The starting design is a 125-residue nanobody that lies across the helices of its target, large ribosomal subunit protein uL29, touching them with all three binding loops (CDRs) and part of its framework. All structures and binding effects described here are computed predictions, and none has been measured.

Target sequence: MSHLSMHDIDQMSLEQMLRRLEELREELLQLRAQQALGGSSSNPGEFKQTRRSIARLLTSINSEKKE

Starting binder sequence: QVQLQESGGGLVQAGGSLRLSCTTSGFDRNYLGDSWFRQAPGEEREFVGAIDAIDGVASYADSVEGRFTISRDNAKNTFYLQMNSLKTEDTAVYYCARLQVVRLPSGGRSIKRVWGQGTQVTVSS

Backbone model:
Amino acid sequence: MSHLSMHDIDQMSLEQMLRRLEELREELLQLRAQQALGGSSSNPGEFKQTRRSIARLLTSINSEKKE
Amino acid sequence: QVQLQESGGGLVQAGGSLRLSCTTSGFDRNYLGDSWFRQAPGEEREFVGAIDAIDGVASYADSVEGRFTISRDNAKNTFYLQMNSLKTEDTAVYYCARLQVVRLPSGGRSIKRVWGQGTQVTVSS
């Protein structure tokens, strides 16, 4: 299941999107570190879903009009 | 101050391929990612795709998904748009852009895009 759907993002302000992106980047960093220490992650679906959520946020942030 | 320069535009027949490059220079601490936009005559500039600054995760507009690919070569300070299976509706001026986070005087955050000059892509039938 995607952690962050387009419906979820549609309800977010720009500040919320930026904060969420920072959180997801940190989560991805932690997942990569777990793989380096212990080999395969016990939750490879989490890695994919985190990357998909980052992509969705990037699309939405790039669609924001500058005020 | 960051600067961006596109290259690789030109004339290509429908069904063909073309690779655009965007060379970046200058230092930028709080950038989020790099992107491609395009603008056809008489239309607004539209999002084509983006690539995350940290992990290289890419996203694409629906109209180009599966045909266009964004990649990055950090050693050359360059990112690319590989365009395959081109259609006449892909004809546009293509712009690369860098997305930055800026702090507003009010204390909030906003985004700013730094644009390249644009490169013309023309797809003939």

Numbering runs sequentially along each chain, with no antibody scheme. In CDR2, the binder's D52 and D55 form salt bridges with target R25 and R32, respectively, V57 rests on target R51, I54 and A55, and S59 hydrogen-bonds to target T59. CDR1 reaches target L18 and R25 through L32, while framework F47 covers target T59 and N62. In CDR3, R109 pairs with target E15 and E22, and R113 hydrogen-bonds to the target's backbone. Each step changes the reference, the best design so far, and is compared with it.

Step 1. What happens when I54E puts an acid in CDR2?

Prediction: Modelled affinity is about the same, and the reference stays. Glutamate lies against target R25, as isoleucine does, and adds a salt bridge to it. The cost of drawing charged groups out of water may cancel that attraction.

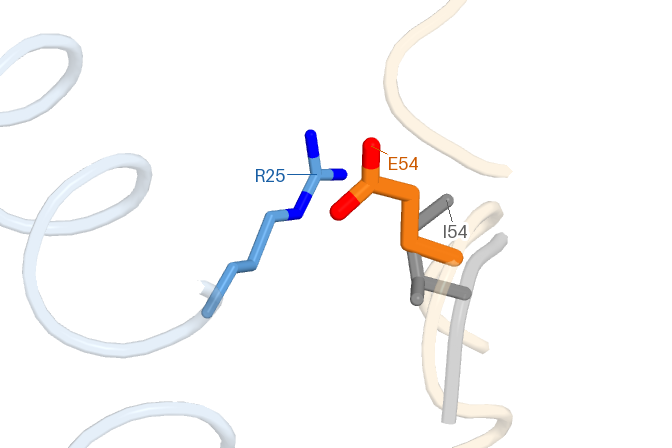
I54E beside target R25, with the old side chain gray, the new one orange and the target blue. The close-ups each come from a single predicted structure, whose polar contacts are dashed; the text follows the consensus of the predictions, so the two can differ.

Step 2. How does I54V/I111L, exchanging hydrophobic residues in CDR2 and CDR3, fare?

Prediction: This is a better predicted binder and becomes the reference. Valine keeps the contact with target R25. Leucine retains target L14 but gives up isoleucine's contacts with target I61 and E64. These contacts do not explain the gain, and neither change can be credited alone.

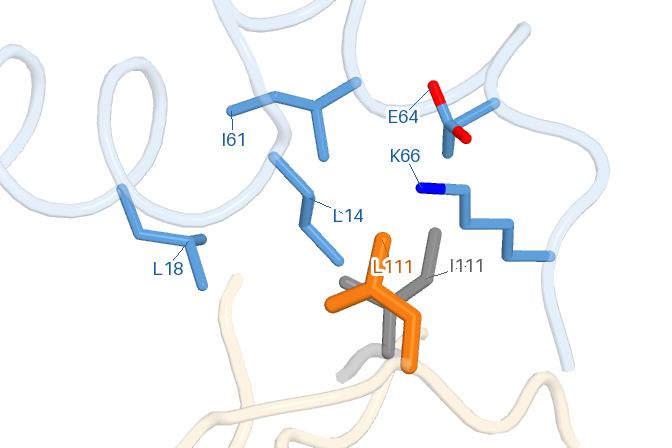
I111L with target L14, I61 and E64.

Step 3. What follows from D52V, which makes a CDR2 acid nonpolar?

Prediction: Computed affinity falls sharply, and D52 stays. The aspartate forms a salt bridge with target R25 and touches target L58, whereas the variant cannot be placed reliably on the target. Valine has no charge to offer the arginine, which suggests that this pairing anchors the loop.

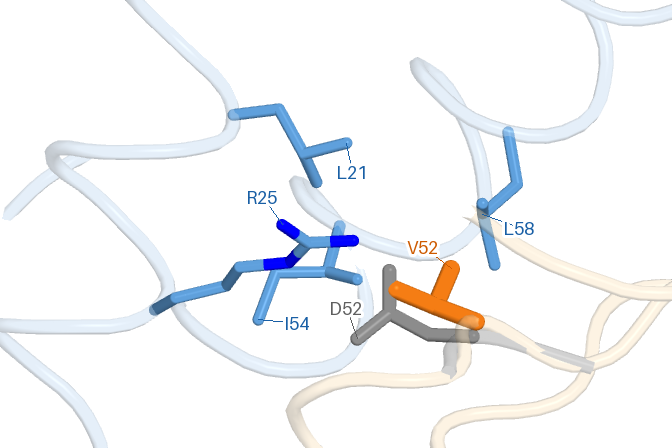
D52V laid onto the reference pose, near target R25 and L58.

Step 4. What if A50I/D52H enlarges two CDR2 side chains?

Prediction: The variant is a far poorer predicted binder and is set aside. No dependable binding arrangement emerges. Histidine removes the acid facing target R25, and isoleucine may crowd a spot where alanine only grazes target N62. Either could be responsible.

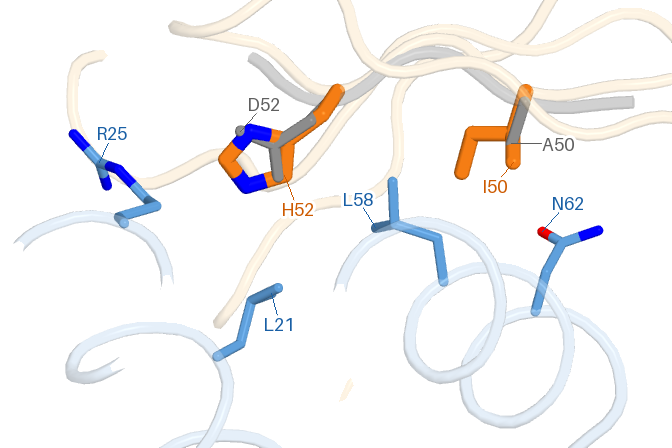
A50I/D52H with target R25, L58 and N62.

Step 5. What does G33S do by adding a small polar side chain to CDR1?

Prediction: Expected affinity increases, and G33S joins the reference. Glycine has no lasting contact, while serine hydrogen-bonds to target N62, whose amide is a natural partner for a hydroxyl. That bond plausibly outweighs the lost contact between binder L32 and target L18.

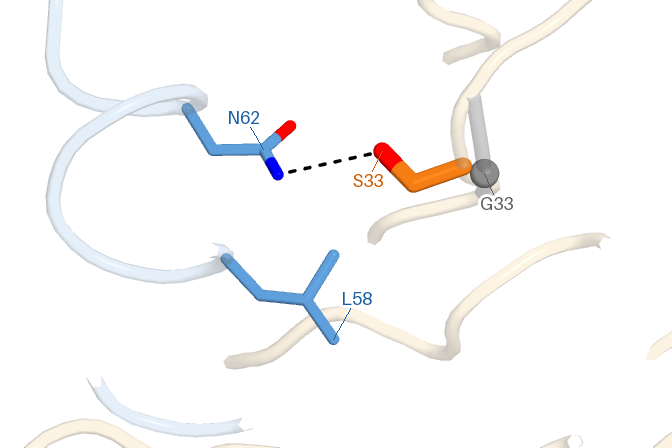
G33S beside target L58 and N62.

Step 6. How does the design respond to S35T/D55K, in CDR1 and CDR2?

Prediction: Modelled affinity decreases steeply, so neither change is kept. Threonine hydrogen-bonds to target N62, which S35 only brushes. Lysine keeps the contact with target L28 and adds target R25, but the bond from its backbone to target R32 is lost. A positive charge between two arginines is a likely liability, though the changes are not tested separately.

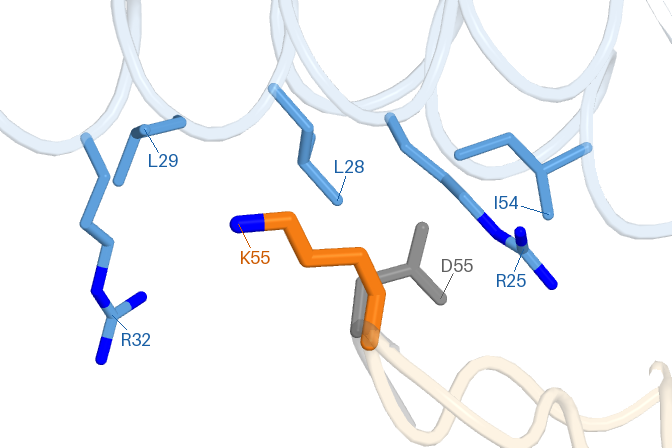
D55K among target R25, L28 and R32.

Step 7. What comes of adding an acid to CDR2 with V57D?

Prediction: This is a much poorer predicted binder, and V57 remains. Valine nestles against target R51, I54 and A55; with aspartate, the binder's placement becomes uncertain. Despite the arginine, this patch appears to need a nonpolar partner, and burying a carboxylate there would be costly.

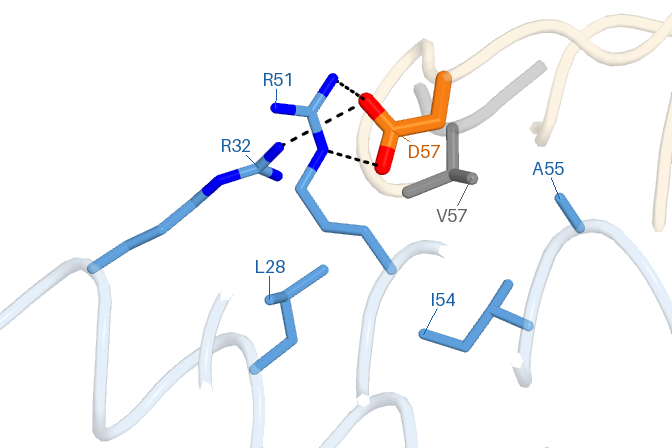
V57D with target R51, I54 and A55.

Step 8. What is the effect of a large aromatic ring in CDR2, through V54W?

Prediction: Computed affinity falls, and valine is retained. Tryptophan leans on target R25, as valine does, without gaining another partner. Elsewhere, binder L99 loses target I61 while binder L32 regains target L18, so the bulk may shift how the nanobody sits.

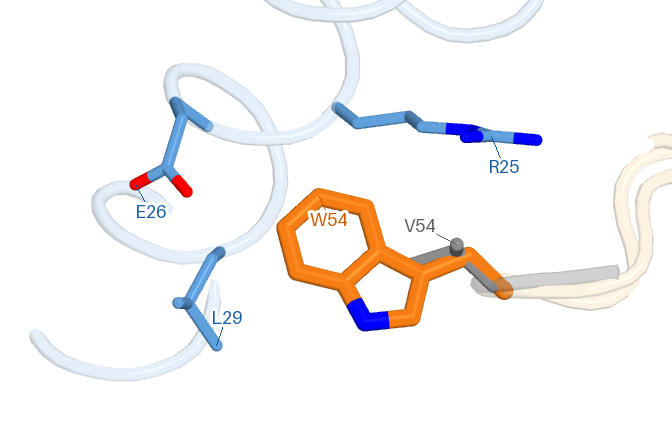
V54W near target R25, E26 and L29.

Step 9. Where does S59D, trading a CDR2 hydroxyl for a carboxylate, lead?

Prediction: Expected affinity decreases greatly, and the reference stands. Both residues touch target A55 and hydrogen-bond to target T59, so the contacts alone do not explain the loss. One possibility is that aspartate becomes partly buried with no positive partner.

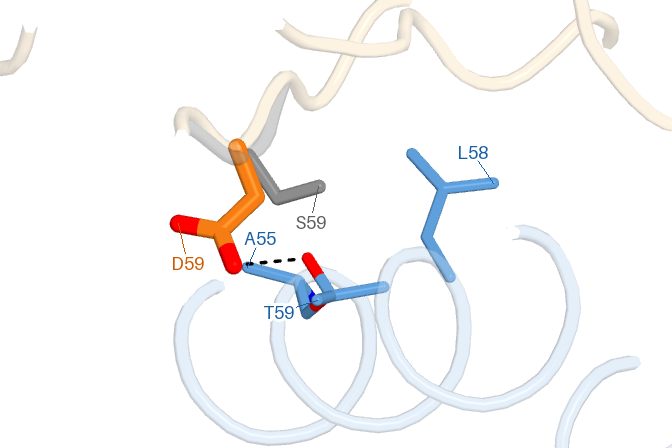
S59D with target A55, L58 and T59.

Step 10. How does D55W, replacing a CDR2 acid with an aromatic residue, compare?

Prediction: It is a poorer predicted binder and is not carried forward. Aspartate touches target L28 and bonds through its backbone to target R32. Tryptophan spreads over target R25, L28, L29 and R32 and hydrogen-bonds to the R25 backbone, but loses the R32 bond. Its broader contact may come at the price of displacing the loop.

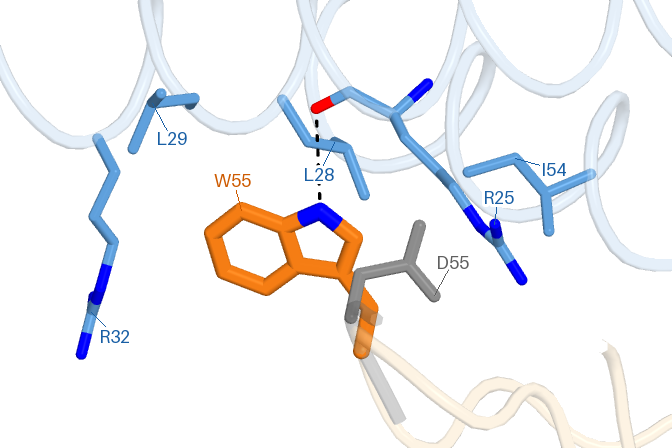
D55W among target R25, L28, L29 and R32.

Step 11. What about D55T, a small neutral residue at the same position?

Prediction: Modelled affinity rises, and D55T enters the reference. Threonine preserves the contact with target L28 and the backbone bond to target R32, and also touches target R25. Binder S59 now reaches target L58. A compact, branched side chain seems to improve the fit without disturbing the backbone.

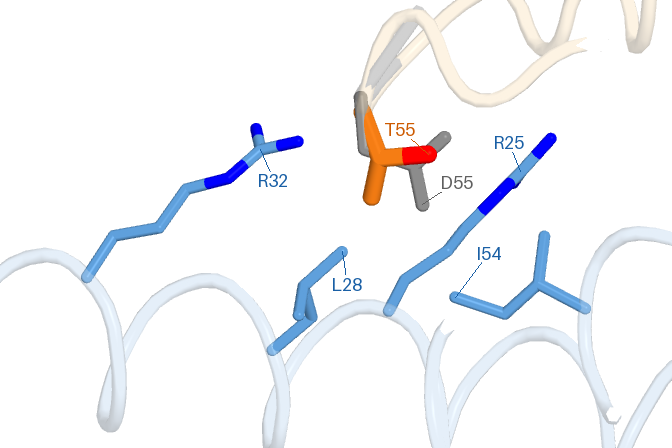
D55T beside target R25, L28 and R32.

Step 12. What happens when V54E/T55D places two acids side by side in CDR2?

Prediction: Computed affinity decreases, leaving the reference as it is. Glutamate adds a salt bridge to target R25, but aspartate lacks threonine's contact with that arginine, and binder S59 loses target L58. Since glutamate makes little difference in step 1, undoing D55T is the likelier cause.

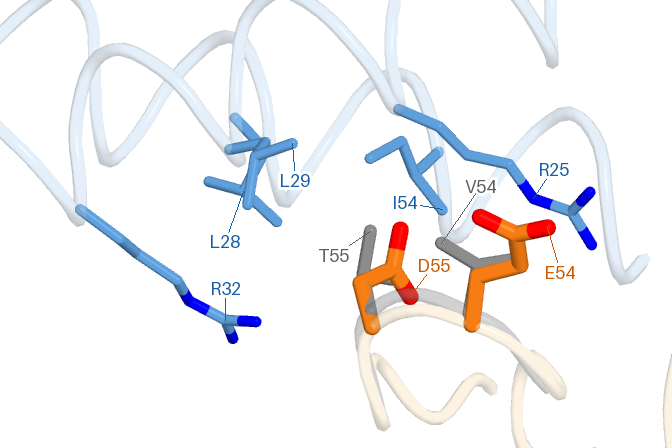
V54E/T55D with target R25, L28 and R32.

Step 13. What results from D52N/L99G, an amide in CDR2 and a glycine in CDR3?

Prediction: Expected affinity falls a long way, and both changes are dropped. The variant has no trustworthy position on the target. Asparagine resembles aspartate in shape but cannot form its salt bridge with target R25, while glycine removes the side chain lying on target I61 and N62. Both losses may matter.

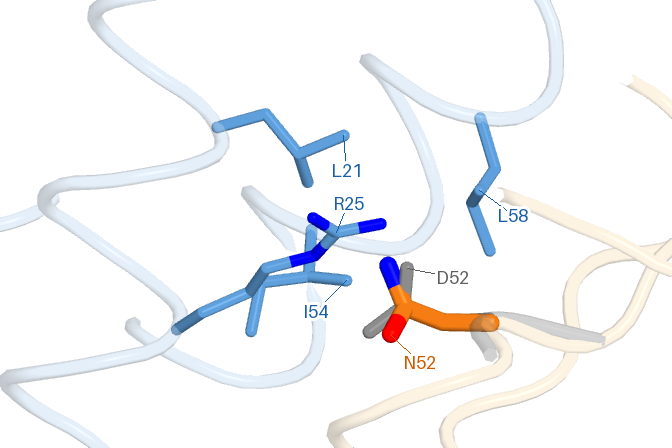
D52N laid onto the reference pose, near target R25 and L58.

Step 14. How does a longer, flexible CDR2 side chain behave in V54M?

Prediction: Modelled affinity is essentially unchanged, so V54 stays. Methionine keeps the contact with target R25 and extends to target L29. The extra contact may only repay the cost of holding a flexible chain still.

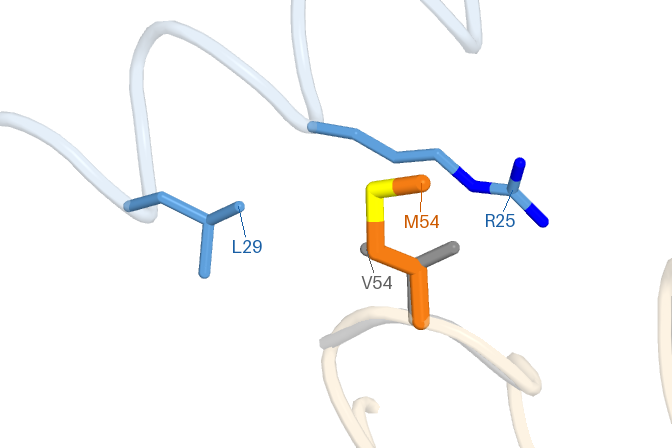
V54M beside target R25 and L29.

Step 15. What does A50D/R113S do, adding an acid to CDR2 and taking a base from CDR3?

Prediction: The result is a far poorer predicted binder and is not kept. Its binding arrangement is unresolved. In the reference, A50 skims target L58 and N62, and R113 hydrogen-bonds to both the backbone and side chain of target N62. Aspartate may bury a charge, and serine is probably too short to make those bonds; their effects cannot be separated.

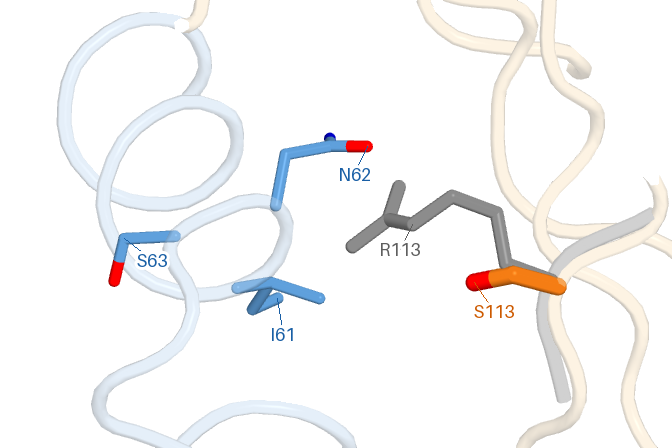
R113S laid onto the reference pose, near target I61, N62 and S63.

Step 16. What if S59Y moves a CDR2 hydroxyl out onto an aromatic ring?

Prediction: Computed affinity decreases, and serine remains. Tyrosine trades serine's hydrogen bonds with target T59 and the A55 backbone for bonds with target N62 and the L58 backbone. Meanwhile, binder S33 loses its bond to target N62, and binder L32 leaves target L21 and I61. The ring seems to gain its contacts at CDR1's expense.

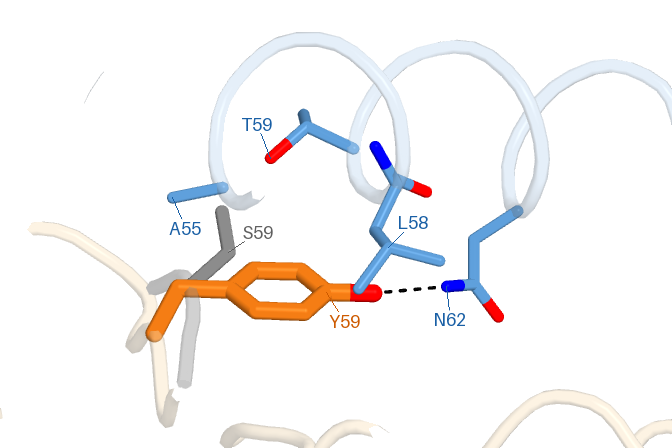
S59Y with target A55, L58, T59 and N62.

The best design overall is the reference from step 11, which carries G33S/I54V/D55T/I111L. It is a far better predicted binder than the start, and its interface is modelled with confidence.

Final binder sequence: QVQLQESGGGLVQAGGSLRLSCTTSGFDRNYLSDSWFRQAPGEEREFVGAIDAVTGVASYADSVEGRFTISRDNAKNTFYLQMNSLKTEDTAVYYCARLQVVRLPSGGRSLKRVWGQGTQVTVSS

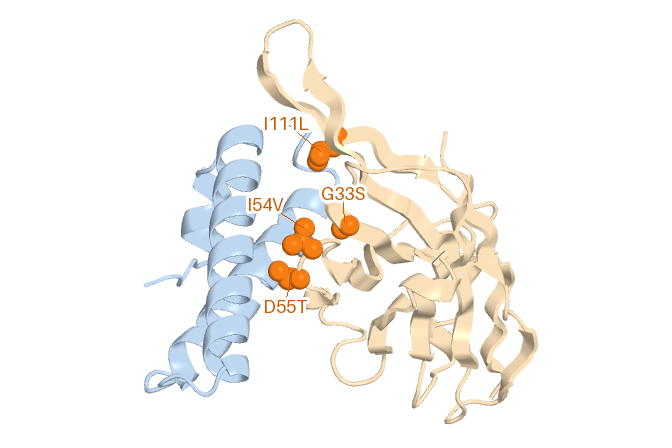
The final complex, with the target pale blue, the binder pale orange and the G33S/I54V/D55T/I111L side chains as orange spheres.

Against this target, the predictions favor a binder with an acid at 52 to pair with target R25 and a nonpolar residue at 57 against target I54 and A55. They also favor small, neutral hydroxyl residues: S33 facing target N62, T55 against target R25 and L28, and S59 bonding to target T59. Binder position 54 is more permissive, accepting moderate side chains of varied chemistry. Binder L32, F47, L99, R109, L111 and R113 complete the modelled interface, though their individual contributions are not isolated.

The predictions disfavor removing the binder's acid at 52, adding acids at 57 or 59, and placing bulky aromatics at 54, 55 or 59. Lysine at 55 and larger residues at 50 also look risky, on the weaker evidence of paired changes. Compact side chains that preserve neighboring hydrogen bonds tend to fare better here than large ones that touch more of the target.